The target is a DUF3253 domain-containing protein from Alphaproteobacteria, possibly a single domain of it. Its site combines a helical surface with nearby loops and a little strand.

Target sequence: MTDPRAATLSLLAHRAPEATICPSEVARAISPDWRGAMPAVHFAIDGLVRDGLVRLSWKGQRLATRSGPYRIGHPDED

Starting binder, a 125-residue nanobody: QVQLQESGGGLVQPGGSLRLSCAASGFTIDGYVLGWFRQAPGKEREFVAASNSVIGSTNYADSVKGRFTISTDNAKNTVYLQMNSLNSGDTAVYYCAAGLYFIRDVYRPESYKYWGQGTQVTVSS

Folding the sequences together gives this model.
């Protein structure tokens, strides 16, 4: 079973720089019970944001905090 | 404050070995491409080795393949370069570097965001 932090980074590493993924895509990559995996995915994503390894957005707008639906993308390089 | 600090350099005889360490602070190395570069006097900085644990790849310069090994210890937040069968062509300042997991060209210094200050390796008879 793939760790959600590792799965997120691997998915993003294989996407175009401007692409985003949703957290359910990560959950499906690590568990056949993807809904049950969602809390672990959200927790791992919070860690990745803290580490500067991903950026969150929704409908093209950058999110400062996770409080609703979101997409996960590459961080800015600046 | 982000910092990479190299250590383990020194004077060594041809055929000898050294292990370089690079301790990272201010970020976790888990999720970064970690690289070693070197620069001899009067020459451009050249690629030595890189490890991308996110995609499971390692790369070495042809001149060091089979002699040098890059490795990491995430618990110590440290990257290593084991250097065996050293020769005079390996004399240089060695730099460790870190870049984001999605960089496309691990061979280019411009791909790397963080750099250490370097450690001198001297191979002399």
């Amino acid at each position: 079973m793939t760790d959600p932090r590792a799965a997120t980074l691997s998915l993003l590493a294989h996407r175009a720089p401007e692409a985003t993924i949703c957290p359910s895509e990560v959950a499906r990559a690590i568990s056949p019970d993807w809904r049950g995996a969602m809390p672990a995915v959200h927790f791992a994503i919070d860690g990745l944001v803290r580490d500067g390894l991903v950026r969150l957005s929704w409908k093209g707008q950058r999110l400062a905090t996770r409080s609703g639906p979101y997409r996960i993308g590459h961080p800015d390089e600046d | 404050q982000v910092q990479l600090q190299e250590s383990g350099g020194g004077l060594v005889q041809p055929g000898g070995s050294l292990r370089l360490s690079c301790a990272a602070s201010g970020f976790t190395i888990d999720g970064y491409v970690l690289g070693w570069f070197r620069q001899a006097p009067g020459k451009e900085r050249e690629f030595v080795a890189a490890s991308n644990s996110v995609i499971g790849s390692t790369n070495y310069a042809d001149s060091v393949k089979g002699r040098f090994t890059i490795s990491t210890d995430n618990a110590k937040n440290t990257v290593y370069l084991q250097m065996n069968s050293l020769n005079s062509g390996d004399t240089a300042v060695y730099y460790c570097a870190a870049g984001l997991y999605f960089i496309r060209d691990v061979y280019r210094p411009e791909s790397y965001k963080y750099w250490g200050q370097g450690t001198q390796v001297t191979v002399s008879s």

Numbering runs sequentially along each chain, with no antibody scheme. The target's helical surface offers R5, L9, S10, L12, A13 and H14, the strand G73, and the loops L53, V54, H74, P75 and E77. The nanobody faces them with its three binding loops, CDR1, CDR2 and CDR3. Every structure and binding outcome here is computed, and none is measured. Each variant is built on and compared with the working design, the best one so far.

The binder's Y101, in CDR3, lies against target L9, L12, A13, L53 and H74 and hydrogen-bonds to the L53 backbone. Is Y101→W likely to hurt the interaction?

Prediction: Yes, it likely does. The nanobody can no longer be placed reliably. Tryptophan is bulkier and lacks tyrosine's hydroxyl, so it may fit this niche poorly.

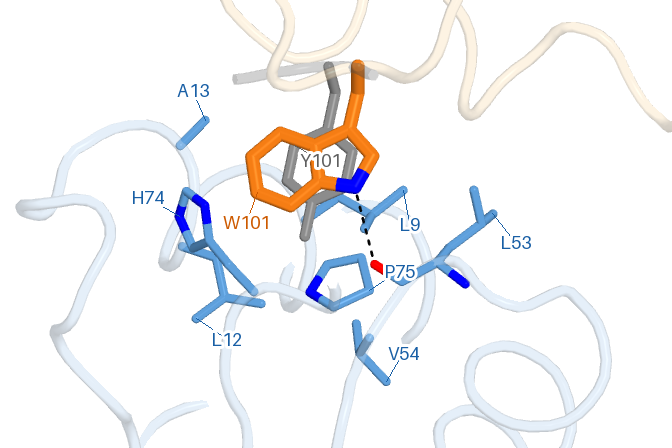
Y101→W near target L9, L53 and H74, with the old side chain gray, the new one orange and target residues blue. Dashes in these pictures mark polar contacts in a single prediction; the text counts only contacts that most of the models share.

Next to Y101, the binder's F102 rests on target H74, P75 and E77. What is the binding consequence of Y101→S/F102→Y?

Prediction: Reduced binding. No dependable complex emerges. Serine probably leaves the tyrosine's niche empty, though its effect cannot be separated from that of the added hydroxyl at 102.

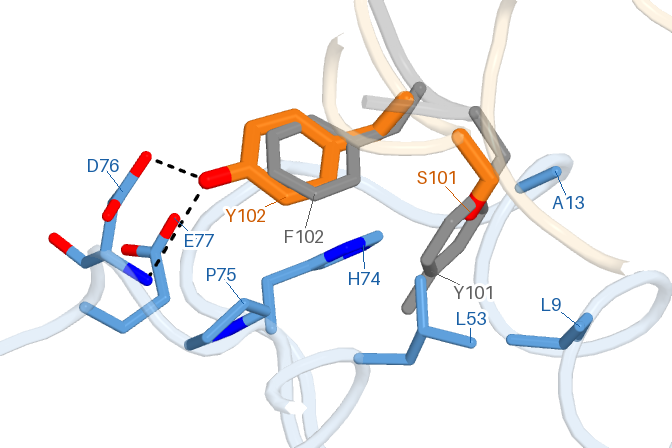
Y101→S/F102→Y beside target L9, L53, H74, P75 and E77.

The binder's I55, in CDR2, grazes target A13 and H14, while Y101 bonds to target L53. How would we describe the impact of I55→Y/Y101→F?

Prediction: Strongly negative, most likely. The binding arrangement becomes uncertain. Phenylalanine keeps the ring but cannot make the side-chain hydrogen bond, and a larger residue at 55 may add to the cost.

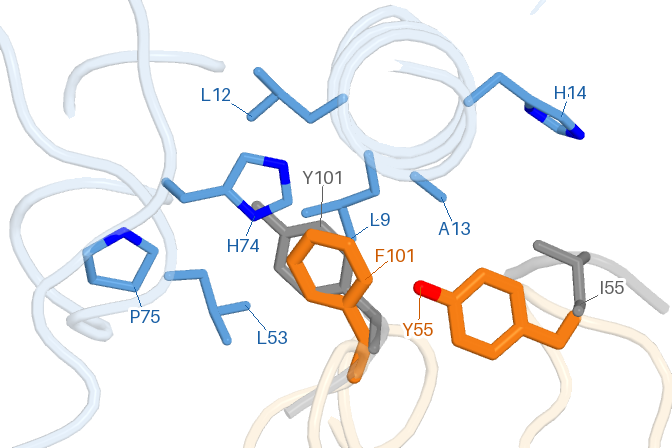
I55→Y/Y101→F with target A13, H14, L53 and H74.

The binder's T28, in CDR1, brushes target R5 and D51, and its E110, in CDR3, has no steady partner. Does T28→S/E110→S improve binding, or is it a liability?

Prediction: It improves binding, and both substitutions enter the working design. S28 only skims R5, S110 makes no lasting contact, and binder D30 loses a backbone hydrogen bond to R5. These contacts do not explain the gain.

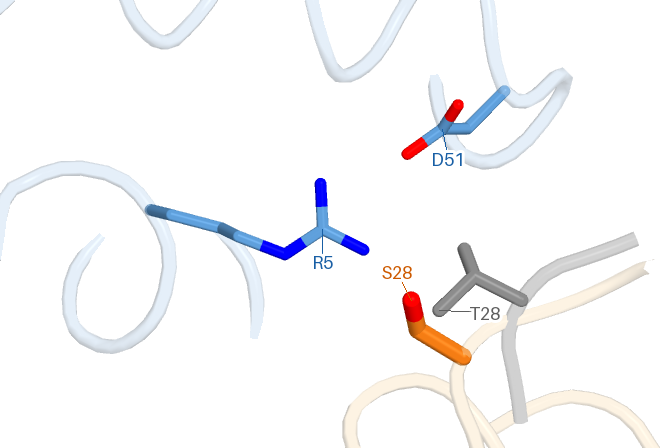
T28→S near target R5 and D51.

S28→F/Y101→H replaces the serine skimming target R5 and the tyrosine lodged between the target's helix and loops. Is it likely to hurt?

Prediction: Yes, severely. The model finds no convincing fit. Histidine is shorter and more polar than tyrosine and may not reach the target's L53 backbone, although the new phenylalanine could also interfere.

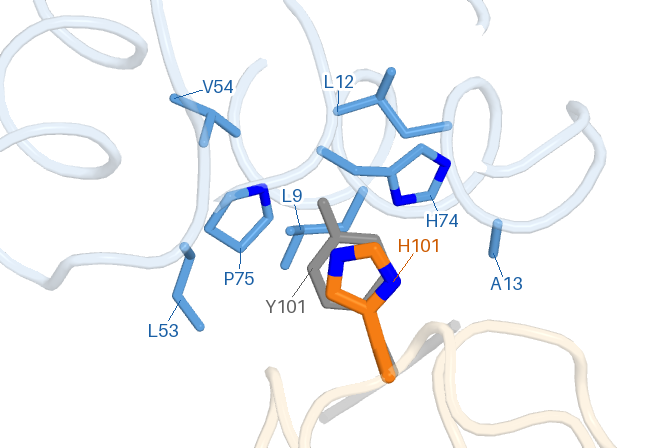
Y101→H among target L9, L12, A13, L53 and H74.

What does F102→L, which replaces the ring lying on target H74, P75 and E77, mean for binding?

Prediction: Reduced binding. Leucine keeps H74 and P75 but loses E77, and binder I55 and Y101 stop packing against target H14 and H74, respectively. Binder D30, Y32 and L100 gain contacts, yet these apparently cannot replace a broad aromatic face.

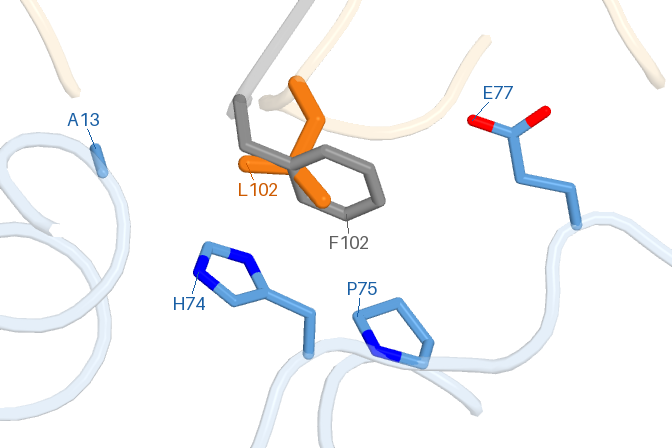
F102→L beside target H74, P75 and E77.

The binder's G31, in CDR1, lightly touches target L9 and L53. What impact should we expect from G31→L?

Prediction: A strongly negative one. The nanobody has no reliable position on the target. There may be no room for leucine, or the loop may need a backbone shape that glycine adopts more easily.

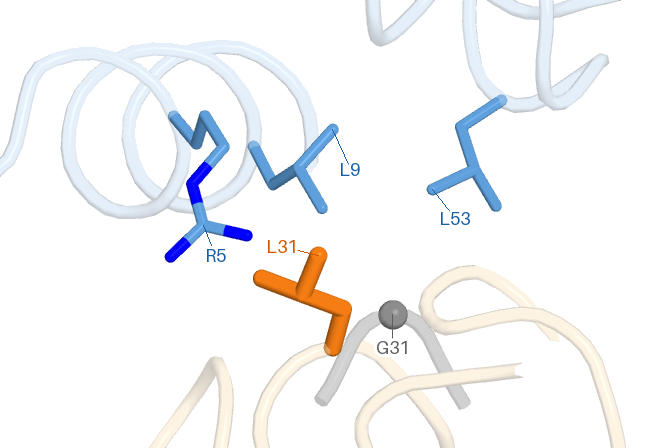
G31→L near target R5, L9 and L53.

The binder's D30, in CDR1, forms a salt bridge with target R5, and Y101 fills the niche beside target L53. Is D30→M/Y101→I an improvement or a liability?

Prediction: A serious liability, with no trustworthy complex. Methionine cannot pair charges with arginine, and isoleucine has neither ring nor hydroxyl. Either loss could be responsible.

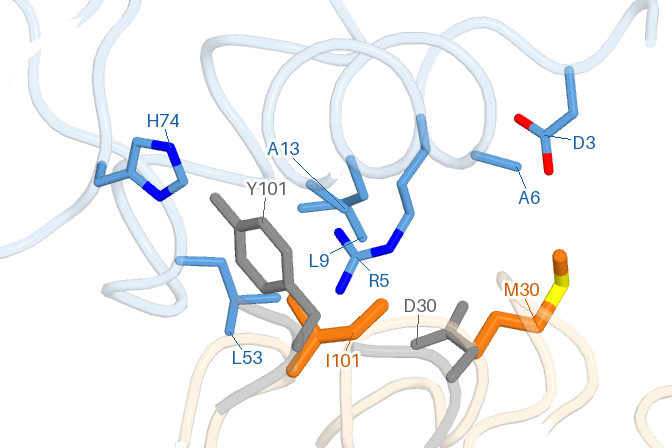
D30→M/Y101→I with target R5, L9, L53 and H74.

The binder's S57, in CDR2, makes no consistent contact with the target. Would S57→T hurt the interaction?

Prediction: No, it should actually help, and T57 joins the working design. Threonine has no steady target contact either, so the interface offers no explanation. Its branched side chain might steady the loop.

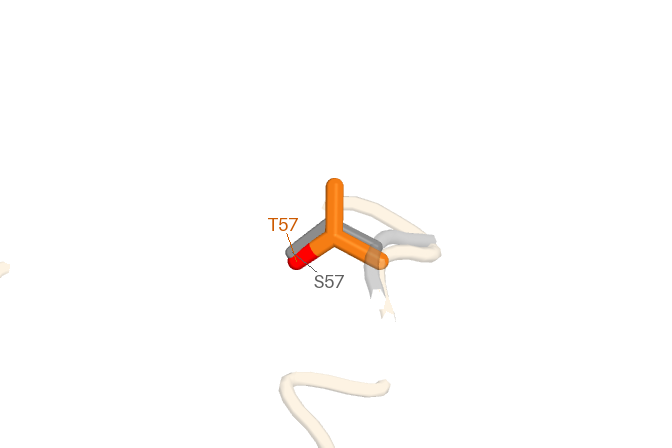
S57→T, with no target residue close enough to be drawn.

In the working design, the binder's I55 now sits against target H14. What is the consequence of I55→Q?

Prediction: Greatly reduced binding. Glutamine leaves H14 and merely grazes target A13. Binder V54 and Y101 lose their packing with target S10 and H74, respectively, although binder D30, Y32 and L100 gain contacts. A compact nonpolar side chain seems to suit the histidine ring better than a flexible amide.

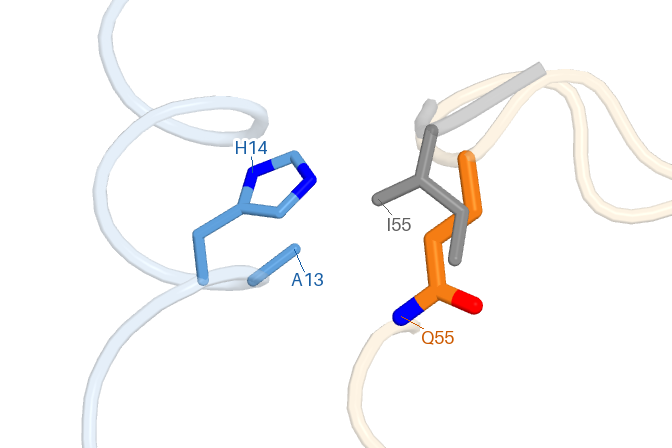
I55→Q beside target A13 and H14.

The binder's V54, in CDR2, meets target L9 and S10, and Y101 also leans on L9. How would we describe the impact of V54→T/Y101→L?

Prediction: Very negative, most likely. The placement is left in doubt. Threonine brings a hydroxyl to a partly nonpolar contact, while leucine gives up tyrosine's ring and hydrogen bond, and both changes may matter.

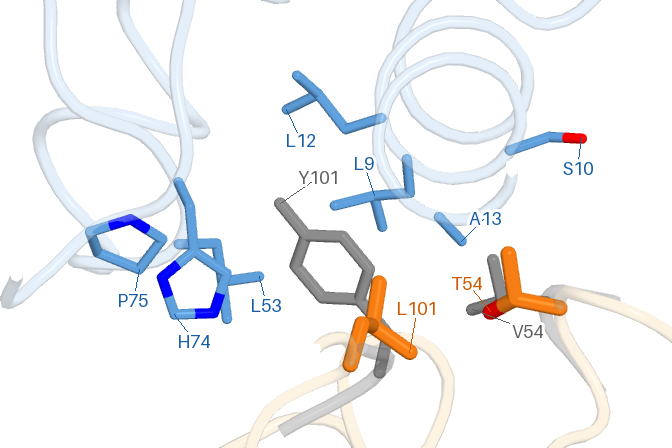
V54→T/Y101→L with target L9, S10, L53 and H74.

The binder's L100, in CDR3, just reaches target L53 and P75, while Y101 bonds to the L53 backbone. Does L100→E/Y101→F improve binding or impair it?

Prediction: It impairs binding badly. No clear binding mode appears. The missing hydroxyl is again a suspect, but so is a negative charge placed beside nonpolar residues.

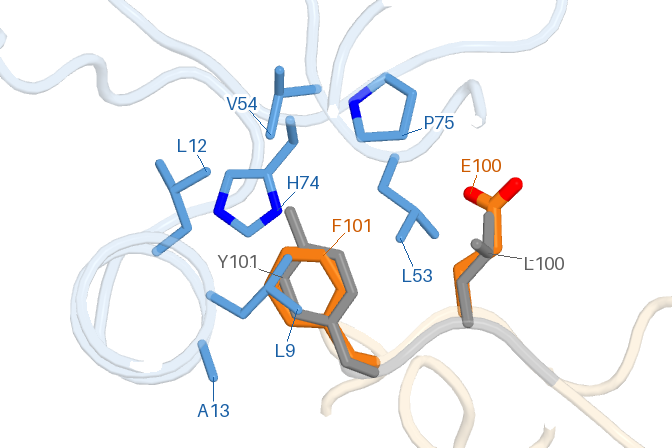
L100→E/Y101→F near target L9, L53, H74 and P75.

D30→E/F102→Q changes the partner of target R5 and the ring covering target H74, P75 and E77. Is it likely to hurt?

Prediction: Yes, considerably. The complex cannot be modelled with confidence. Glutamate keeps the charge but lengthens the side chain, and glutamine removes the aromatic surface. Either could contribute.

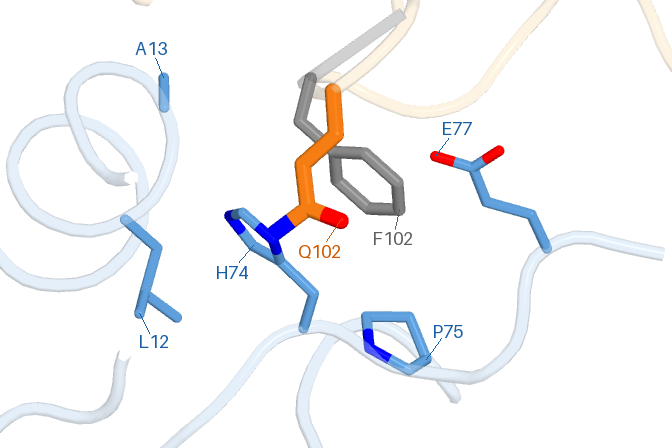
F102→Q, laid onto the earlier design's pose, near target H74, P75 and E77.

The binder's S28 skims target R5, and its I55 leans on target H14. What is the binding consequence of S28→D/I55→N?

Prediction: Greatly reduced binding, with no settled arrangement. Aspartate might be expected to attract R5, but its own effect is not isolated here. Asparagine may suit H14 as poorly as glutamine does.

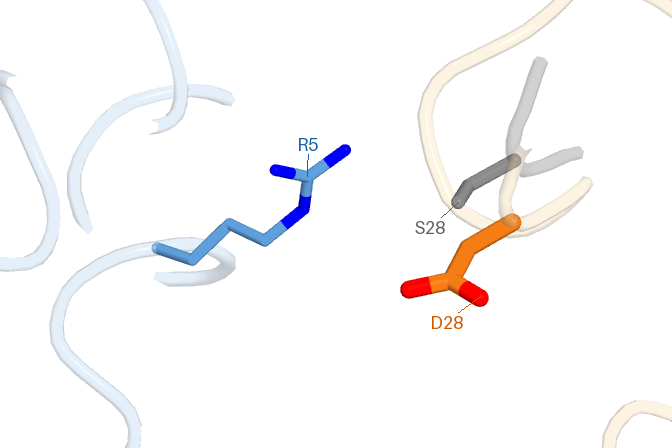
S28→D near target R5.

The binder's G31 lies at the edge of target L9 and L53, and F102 lies over target P75 and its neighbours. What impact does G31→L/F102→E have?

Prediction: A very negative one, without a dependable placement. G31→L is already costly alone, so glutamate's share is unknown, though it could be repelled by target E77.

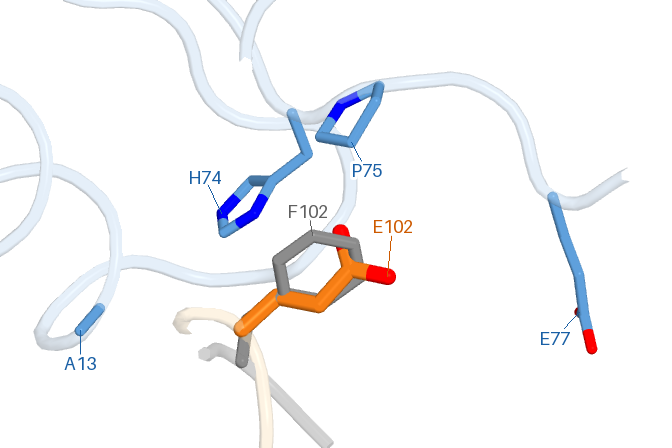
F102→E beside target H74, P75 and E77.

The binder's F102 still covers target H74, P75 and E77. With T57 now in the working design, does F102→L improve binding, or is it a liability?

Prediction: It is a serious liability. Leucine again holds H74 and P75 but misses E77. Binder L100 gains packing against target P75, while binder V54 loses it against target S10. The smaller side chain probably covers too little of this loop.

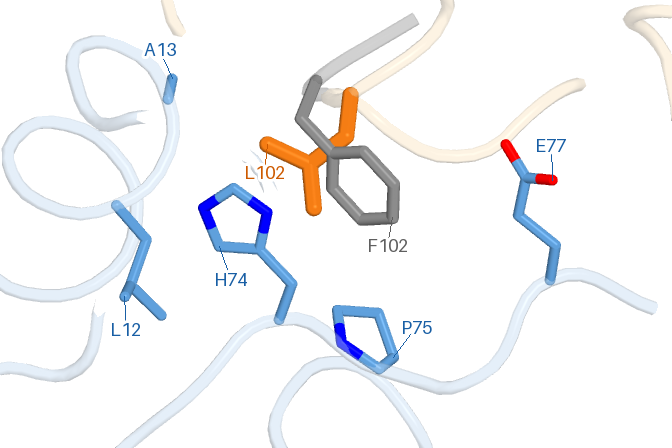
F102→L with target L12, A13, H74, P75 and E77.

F102→N swaps that same ring on target H74, P75 and E77 for a short amide. Is it likely to hurt the interaction?

Prediction: Yes, badly. Asparagine touches P75 and hydrogen-bonds to its backbone, but gives up H74 and E77. Binder D30, Y32 and L100 gain contacts, while binder V54, I55 and Y101 lose packing with target S10, H14 and L12, respectively. New hydrogen bonds apparently do not repay the lost surface.

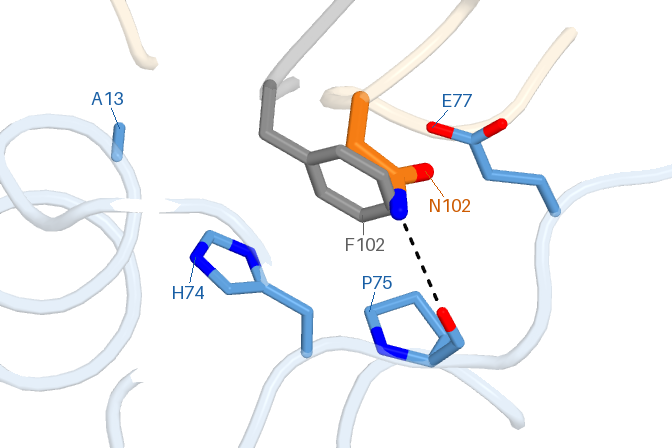
F102→N near target H74, P75 and E77.

The binder's Y101 sits among target L9, L12, A13, L53 and H74. What does Y101→D mean for binding?

Prediction: Greatly reduced binding, and the nanobody's position becomes unreliable. Aspartate is probably too short to fill the niche, and burying its charge among mostly nonpolar residues would be costly.

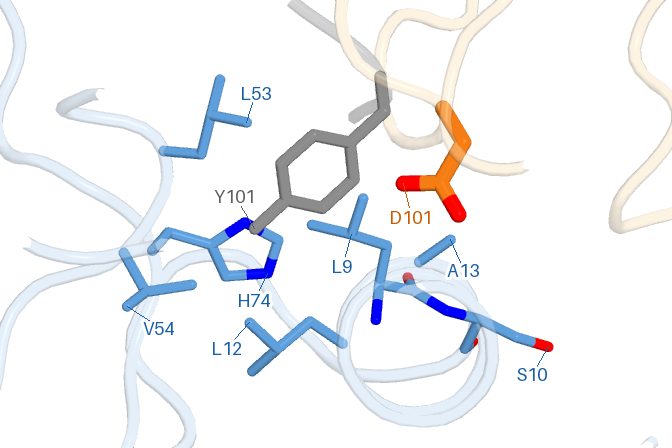
Y101→D among target L9, L12, A13, L53 and H74.

The binder's V54 rests on target L9 and S10, while its D105, in CDR3, has no lasting target contact. How would we describe the impact of V54→F/D105→N?

Prediction: Positive, most likely, and both substitutions are kept. F54 lies against L9 and makes a backbone hydrogen bond to S10, while N105 has no steady partner. The larger nonpolar side chain may sit better on the helix, but removing the charge at 105 could also matter.

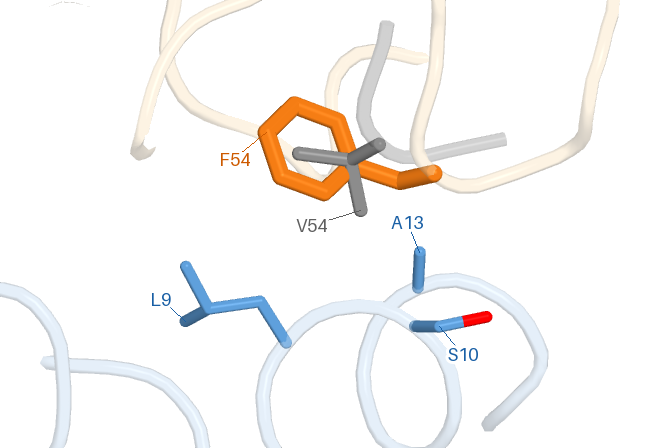
V54→F beside target L9, S10 and A13.

This last variant is the best overall, carrying T28→S/V54→F/S57→T/D105→N/E110→S. It is predicted to bind far better than the starting nanobody, and its interface is modelled with confidence.

Final binder: QVQLQESGGGLVQPGGSLRLSCAASGFSIDGYVLGWFRQAPGKEREFVAASNSFIGTTNYADSVKGRFTISTDNAKNTVYLQMNSLNSGDTAVYYCAAGLYFIRNVYRPSSYKYWGQGTQVTVSS

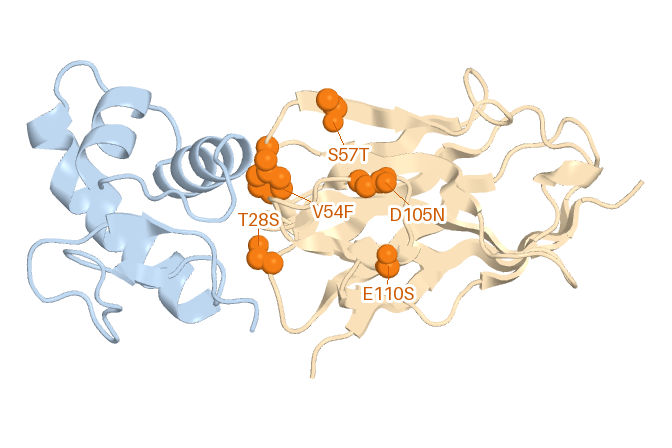
The whole final complex, with the target pale blue, the binder pale orange and the side chains that differ from the start as orange spheres.

What, then, does this target want from a binder? The predictions favor two neighbouring aromatic residues in CDR3. Tyrosine at 101 fills the niche formed by target L9, L12, A13, L53 and H74 and bonds to the L53 backbone, while phenylalanine at 102 covers target H74, P75 and E77. Every variant that replaces either fares worse, though many carry a second substitution.

Around this core, the predictions favor aspartate at 30 to pair with target R5, isoleucine at 55 against target H14, and a nonpolar residue at 54, phenylalanine in the best design, against target L9. Binder Y32 rests on target L53 but is never varied. They also favor keeping binder S28, T57, N105 and S110, although only T57 is tested alone and contacts explain none of them. They disfavor leucine in place of glycine at 31, an amide at 55, a charge or extra bulk at 101, and a smaller, nonaromatic side chain at 102, even one that adds a hydrogen bond.